The starting design was a 65-residue minibinder of three helices, set against a bacterial metallo-beta-lactamase domain-containing protein. Nothing was measured at the bench: all structures and effects on binding were computed.

Target sequence: MPSFPPALAHNAIEEILPDLFFVSGAMETVLMDLDWQFSRNMTIVRDGERLILINTVRLDDDGLAELDRLGKVTDVIRLGALHGRDDAFYVDRYQAQYWVMPGLEPEDQSGSERETNVLGQTLPLSDASLFQFQTTKLPEGVLHLQRDGGILIACDALQNWLKPDEHFCDASRQRMEQMGFFTPANIGPVWLQAAEPAAEDFNRLKTLNFKHVLCGHGQPLLDNAKEDFSATFDRVFHCQA

Starting design: RDRARRLMSFVPNMDESDEDDMEEIKEMLRELFEEMKEEGDGEDEEKEMNEIMMIALLVIQRFGF

A model of the two together, with the target as the first chain:
């Protein structure tokens, strides 16, 4: 009988744009005898009657009932190496298809009844494409949806924490402020150090047409996301216009 | 210092399903943290502690703790 990490505190599911839903929840643990608590986000795309879950956050029973009222969960997407904690729960609960970035395939699929799909030219979403970071030490992707003037759904590379939210303990607020996490339209500080991306990936990302970004961390950035994130890419990587 | 940099580079490539490797990394990180606390009165202490905290966040997110 499979055992999954328990649901932690989370907000209600919100519809951010038509058929695009968002929920923020806590991540909490003890490491080095220090308490850690910070937020992470699940994005839910409705495509017809299907729901595609991205960067999953395990919901409690009330949240799962709310999710079930939105549509039928059919697919789970893992966009980066530093997310994935709750993916198996949703795959098991809904018998969903599981999709990962190239390089995130499980090494041992022994005993698994479901194959892991690899994101690429085939996606479980209509009118969408995959942007792949190509220079990084970690596999990571961004989904580019054509709807609503263009939407990016990111993982750890793009973040938008304006300030600590209700899912932060005081110690994590202090530590993560010193790391530079509380900056709008940000590149994830830990991801930046671990993945070591080169400027050409962000030059490619800037060529996409989009107005909105939803991230694995921080609040949605709507309407002006391309301008705001492009300014960050230019500042951090000295990108050529 | 060298161990912190090696952890930052090594942890992303570890098998996230290997429970023995996860516990070994937790123990290495705890030992590094304790060493930095005992040595830590130099001008670089704040920067070194920040690096250890960033590695801790990397470990938490990589292994889904």
């Amino acid at each position: 009988m499979p055992s999954f990490p328990p649901a932690l505190a989370h907000n209600a599911i919100e519809e951010i744009l038509p058929d695009l839903f968002f929920v923020s929840g806590a991540m909490e643990t003890v490491l080095m005898d220090l308490d850690w608590q910070f937020s992470r986000n699940m994005t839910i795309v409705r495509d017809g009657e299907r729901l595609i879950l991205i960067n999953t956050v395990r919901l409690d029973d009330d949240g799962l009932a709310e999710l079930d009222r939105l549509g039928k969960v059919t697919d789970v997407i893992r966009l980066g190496a530093l997310h994935g904690r709750d993916d198996a729960f949703y795959v098991d609960r809904y018998q969903a298809q599981y999709w990962v970035m190239p390089g995130l395939e499980p090494e041992d699929q022994s005993g698994s009844e479901r194959e892991t799909n690899v994101l690429g030219q085939t996606l479980p979403l209509s009118d969408a494409s995959l942007f792949q970071f190509q220079t990084t030490k970690l596999p990571e992707g961004v989904l580019h949806l054509q709807r609503d003037g263009g939407i990016l759904i990111a993982c750890d590379a793009l973040q938008n924490w304006l300030k600590p939210d209700e899912h932060f303990c005081d110690a994590s607020r202090q530590r993560m402020e010193q790391m530079g996490f509380f900056t709008p339209a940000n590149i994830g500080p830990v991801w930046l150090q671990a993945a070591e991306p080169a400027a050409e990936d962000f030059n490619r990302l800037k060529t996409l047409n989009f107005k909105h970004v939803l991230c694995g961390h921080g609040q949605p950035l709507l309407d002006n996301a391309k301008e705001d994130f492009s300014a960050t890419f230019d500042r951090v990587f000295h990108c050529q216009a | 210092r060298d161990r912190a940099r090696r952890l930052m580079s090594f942890v992303p490539n570890m098998d996230e399903s290997d429970e023995d490797d996860m516990e070994e990394i937790k123990e290495m990180l705890r030992e590094l943290f304790e060493e930095m606390k005992e040595e830590g009165d130099g001008e670089d202490e704040e920067k070194e502690m920040n690096e250890i905290m960033m590695i801790a966040l990397l470990v938490i997110q990589r292994f889904g703790f």

The binder's third helix made most of the interface. Its Met53, Met54, Leu57, Leu58 and Ile60 lay along a largely hydrophobic target surface that included Trp36, Phe38, Leu82, Met179 and Val190. The second helix leaned on target Leu31, Met32 and Leu34, while the first reached target Leu138, Gln193 and Ala194. Each variant was made from the best design so far, the incumbent, and compared with it.

## Variant 1: positions 16 and 50

Binder glutamate 16 was changed to serine and asparagine 50 to glutamine. Glu16 had formed a salt bridge with target Arg78, and Asn50 had grazed target Arg175, Gln178 and Met179. For predicted binding, the pair was inconsequential, and the starting design stayed. Ser16 had no lasting contact, while Gln50 hydrogen-bonded to the backbone of target Gln178. The loss and gain may have cancelled, or neither may have mattered much.

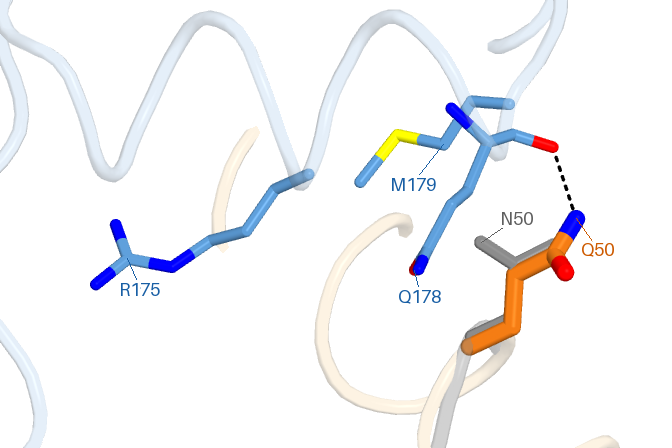
Binder asparagine 50 (gray) to glutamine (orange), with target Arg175, Gln178 and Met179 in blue. These views use one predicted model apiece and draw its polar contacts as dashes; the description keeps to bonds found in a majority of the models.

## Variant 2: positions 16 and 36

This variant changed binder glutamate 16 to proline and methionine 36 to valine. Glu16, in a loop, had paired with target Arg78; Met36, in the second helix, had no persistent contact. The computed verdict was improved binding, and the variant became the incumbent. Neither new residue engaged the target, though binder Asn50 now rested against target Gln178. Proline may have stiffened the loop, but neither substitution was tested alone.

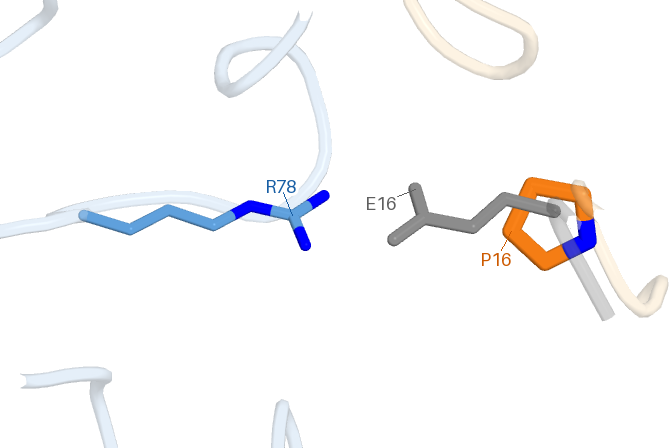
Binder glutamate 16 to proline, with target Arg78.

## Variant 3: position 26

The substitution was lysine 26 to glutamate, in the binder's second helix, where the lysine had lain against target Leu31. In the modelled complex, the variant bound more favorably than the incumbent and replaced it. Glu26 kept the same partner. Elsewhere, binder Pro12 reached target Lys137, binder Arg62 reached target Leu138, and the backbone of binder Phe65 hydrogen-bonded to target Thr29, while some packing on target Leu31, Met32 and Leu34 was lost. The charge reversal created no salt bridge, so a small shift in the binder's seating may have been responsible.

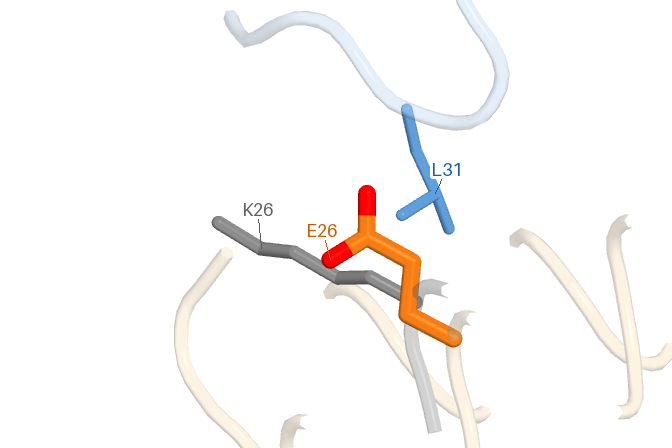
Binder lysine 26 to glutamate, beside target Leu31.

## Variant 4: positions 54 and 61

In the binder's third helix, methionine 54 was changed to leucine and glutamine 61 to phenylalanine. Met54 had touched target Met179, Pro189, Val190 and Gln193, and Gln61 had touched target Leu82. Of the two designs, the incumbent was by far the better predicted binder. Leu54 added target Phe181 to its neighbors, and Phe61 added target Phe38, Val190 and His217, though several outlying contacts disappeared. More hydrophobic contact thus did not mean better modelled binding.

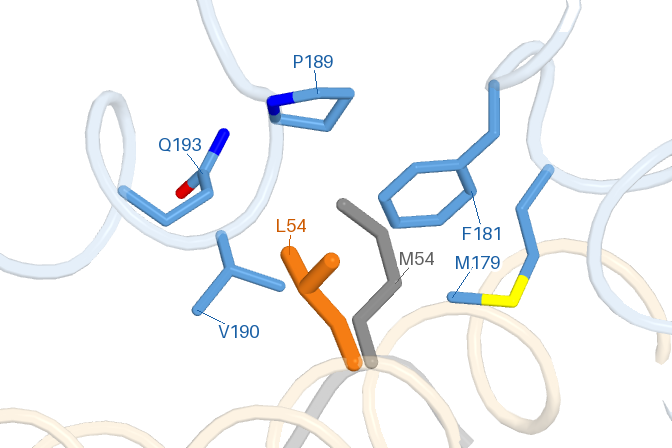
Binder methionine 54 to leucine, among target Met179, Phe181, Pro189, Val190 and Gln193.

## Variant 5: position 61

Binder glutamine 61 to phenylalanine was then tried alone, again replacing the side chain beside target Leu82. Predicted affinity turned out far lower, and the variant was discarded. The ring met target Phe38 and Leu82, but binder Pro12 and Arg62 lost target Lys137 and Leu138, respectively. This substitution was therefore enough to cause a large loss. The site lay near polar target groups, Asp156 and His217, and probably suited a flexible amide better than a bulky ring.

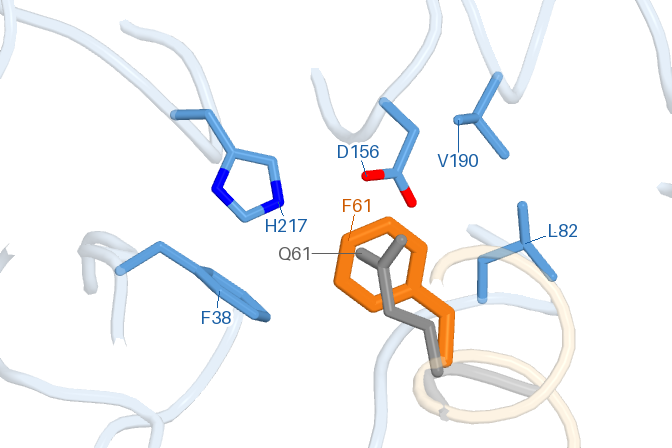
Binder glutamine 61 to phenylalanine, with target Phe38, Leu82, Asp156, Val190 and His217.

## Variant 6: positions 53 and 58

Binder methionine 53 was changed to asparagine and leucine 58 to arginine. Met53 had covered target Leu34, Trp36 and Arg175, and Leu58 had sat against target Leu82, Val190 and Ala194. The model suggested that the pair left affinity far lower than before, so the incumbent stayed. The variant could not be placed reliably on the target. Burying polar or charged groups against a greasy surface is costly, a likely explanation, although the share of each substitution was unknown.

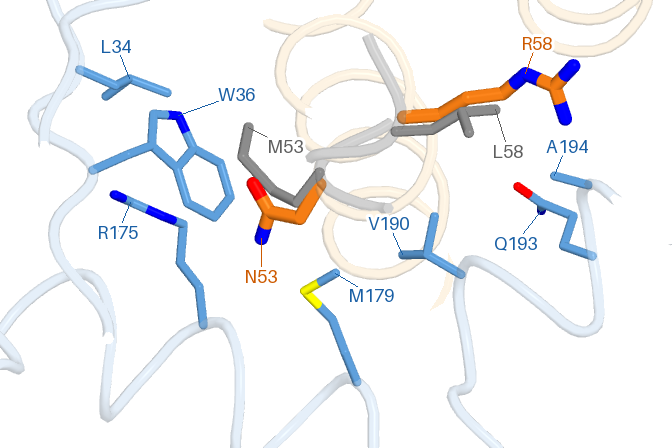
Binder methionine 53 to asparagine and leucine 58 to arginine, with target residues including Leu34, Trp36, Val190 and Ala194.

## Variant 7: position 62

Binder arginine 62, which had spanned target Leu82 and Leu138 from the third helix, was changed to lysine. For predicted binding, the substitution was harmful, and it was dropped. Lys62 retained only target Leu82, and binder Pro12 lost target Lys137. Since the charge was conserved, arginine's longer reach and flat guanidinium group were probably what mattered.

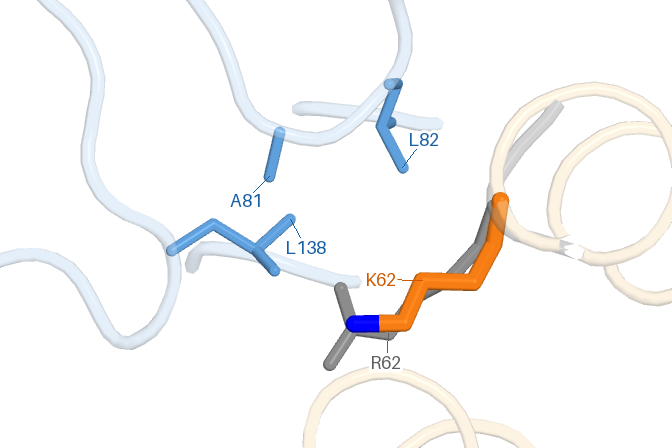
Binder arginine 62 to lysine, near target Ala81, Leu82 and Leu138.

## Variant 8: position 33

In the binder's second helix, phenylalanine 33 was changed to tyrosine. The original ring had touched target Met32. The computed verdict was steady binding, and the incumbent was retained. Tyr33 touched target Met32 and Leu34, while binder Asn50 lost target Met179. The site seemed to accommodate the hydroxyl without profiting from it.

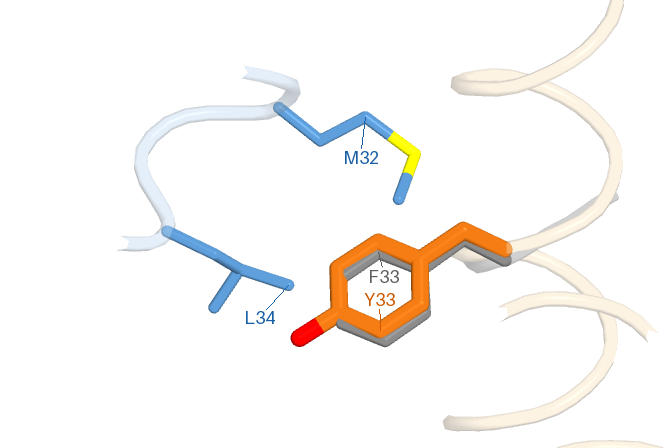
Binder phenylalanine 33 to tyrosine, beside target Met32 and Leu34.

## Variant 9: position 50

Binder asparagine 50, by now resting on target Gln178 and Met179, was changed to isoleucine. In the modelled complex, this variant bound more favorably and became the incumbent. Ile50 kept both partners, and the backbone of binder Gly64 and Phe65 gained hydrogen bonds to target Arg85. A nonpolar side chain plausibly matched the methionine and the aliphatic stem of the glutamine better than an amide did. That reading also fitted the lack of gain when binder Gln50 was tried with Ser16.

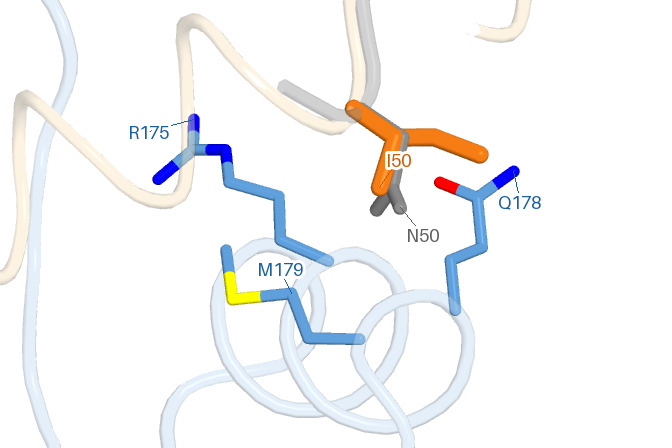
Binder asparagine 50 to isoleucine, with target Arg175, Gln178 and Met179.

## Variant 10: positions 54 and 64

Binder methionine 54 to leucine was combined with glycine 64 to glutamine. Met54 had lain among target Met179, Pro189, Val190 and Gln193, and the Gly64 backbone had hydrogen-bonded to target Arg85. Between variant and incumbent, the better predicted binder was the incumbent. Leu54 lost target Gln193, and Gln64 leaned on target Arg85 without the hydrogen bond. Glycine's flexibility may have helped the tail form that bond, but either substitution could have caused the decline.

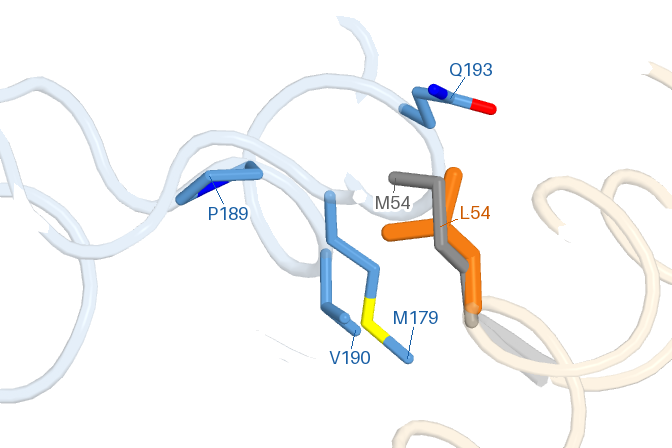
Binder methionine 54 to leucine, with target Met179, Pro189, Val190 and Gln193.

## Variant 11: position 51

Binder glutamate 51, a third-helix residue with no lasting target contact, was changed to proline. Computed affinity turned out lower, and the incumbent stood. Pro51 made no lasting contact either, so the contacts offered no explanation. Proline lacks the amide hydrogen needed for helical hydrogen bonding and probably destabilized the main binding helix.

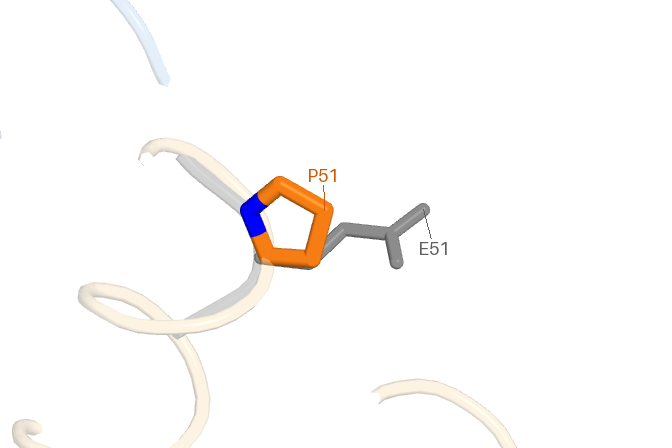
Binder glutamate 51 to proline, with no target residue near enough to be shown.

## Variant 12: positions 54 and 61

Binder methionine 54 to leucine and glutamine 61 to phenylalanine were paired again, now alongside Ile50. Met54 had contacted target Met179, Pro189, Val190 and Gln193, and Gln61 had contacted target Leu82. The model put affinity far below the incumbent's, and neither substitution was kept. Leu54 lost target Gln193, Phe61 gained target Phe38, and binder Phe65 lost its backbone bond to target Arg85. The phenylalanine, damaging alone in the earlier prediction, was the likeliest cause.

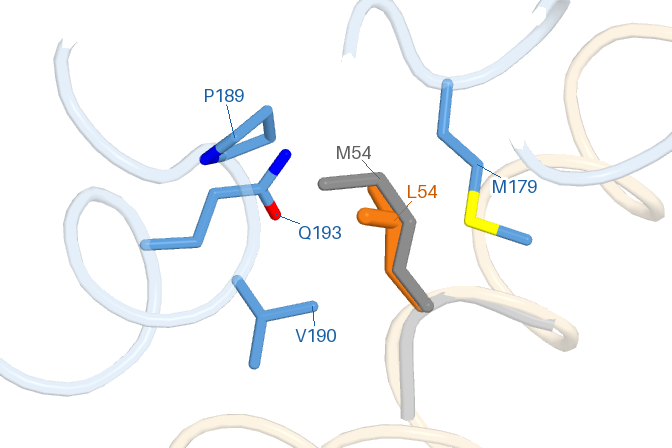
Binder methionine 54 to leucine, beside target Met179, Pro189, Val190 and Gln193.

## Variant 13: position 57

Binder leucine 57 was changed to alanine. The leucine had nestled among target Trp36, Phe38, Met176, Met179, Phe181 and Val190. The substitution was harmful to predicted binding and was not carried forward. Ala57 only brushed target Trp36 and Val190, and the binder's tail lost its bonds to target Arg85. A hydrogen bond gained between binder Gln61 and target His217 apparently could not make up for these losses and the vacated hydrophobic pocket.

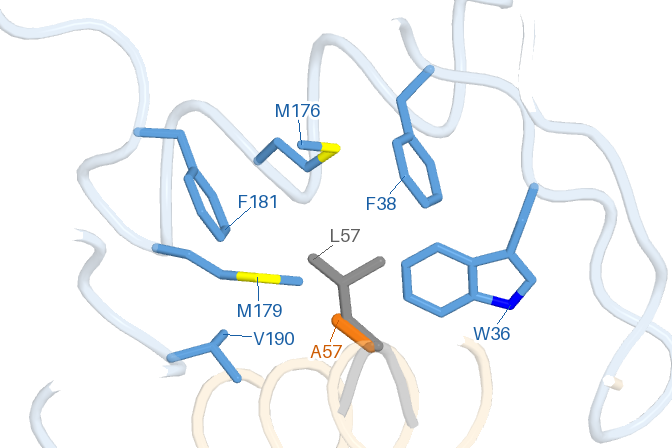
Binder leucine 57 to alanine, among target Trp36, Phe38, Met176, Met179, Phe181 and Val190.

## Variant 14: positions 8 and 54

Binder methionine 8 was changed to isoleucine and methionine 54 to leucine. Met8, in the first helix, had touched target Gln193 and Ala194; Met54 had touched target Met179, Pro189, Val190 and Gln193. The computed verdict was greatly worsened binding, and the incumbent remained. Ile8 lost target Ala194, while Leu54 added target Phe181. The tail's bonds to target Arg85 vanished, and binder Arg62 came close to the similarly charged target Arg78. Branched side chains may have fitted less well than pliable methionines, though their effects were not separated.

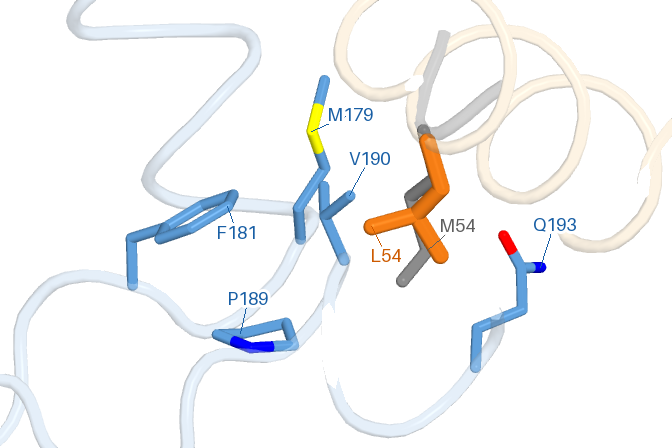
Binder methionine 54 to leucine, with target Met179, Phe181, Pro189, Val190 and Gln193.

## Variant 15: positions 56 and 57

Binder alanine 56 was changed to histidine and leucine 57 to threonine. Ala56 had abutted target Trp36, and Leu57 had filled the pocket lined by target Trp36, Phe38, Met176, Met179, Phe181 and Val190. As modelled, the variant bound far less favorably than the incumbent and was set aside. Its placement was too uncertain for contacts to be assigned. Histidine may have crowded the tryptophan, and the small, polar threonine may have underfilled the pocket.

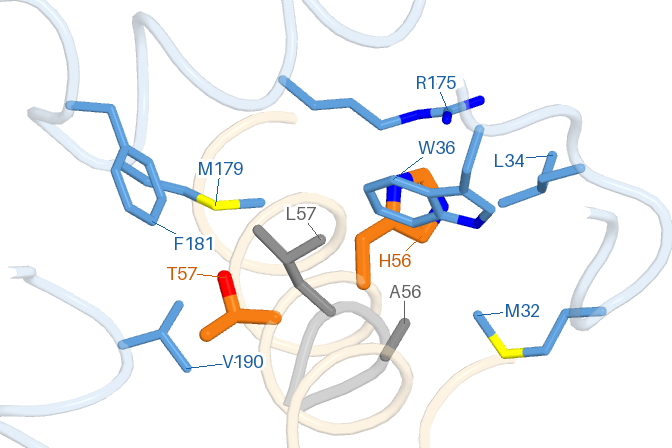
Binder alanine 56 to histidine and leucine 57 to threonine, overlaid on the incumbent's pose, with target residues including Trp36, Met179, Phe181 and Val190.

## The resulting design

The best design was variant 9, which carried glutamate 16 to proline, lysine 26 to glutamate, methionine 36 to valine and asparagine 50 to isoleucine. It was predicted to bind far better than the starting design, with a confidently modelled interface.

Final design: RDRARRLMSFVPNMDPSDEDDMEEIEEMLRELFEEVKEEGDGEDEEKEMIEIMMIALLVIQRFGF

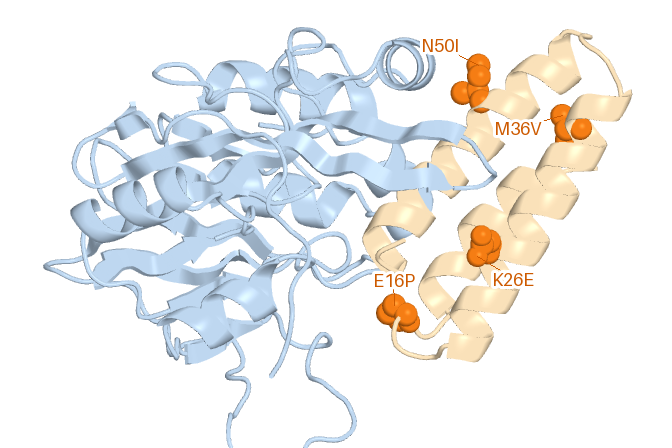
The final complex, with the target pale blue, the binder pale orange and the side chains that differ from the start as orange spheres.

The predictions favored an unbroken third helix with a hydrophobic face: a full-sized leucine at binder position 57, flanked by Met53, Met54, Leu58 and Ile60, with a small Ala56 and a nonpolar Ile50. Around that core, they preferred glutamine to phenylalanine at binder position 61, arginine to lysine at 62 and glutamate to lysine at 26, while phenylalanine and tyrosine served equally at 33. The salt bridge to target Arg78 appeared dispensable. Binder Met8, Met53, Met54, Ala56, Leu58 and Gly64 seemed best retained, although each was replaced only as part of a pair. The changes to avoid, by these predictions, were polar or charged groups on the hydrophobic face, a small side chain at position 57, a bulky ring at 61 and proline within the binding helix.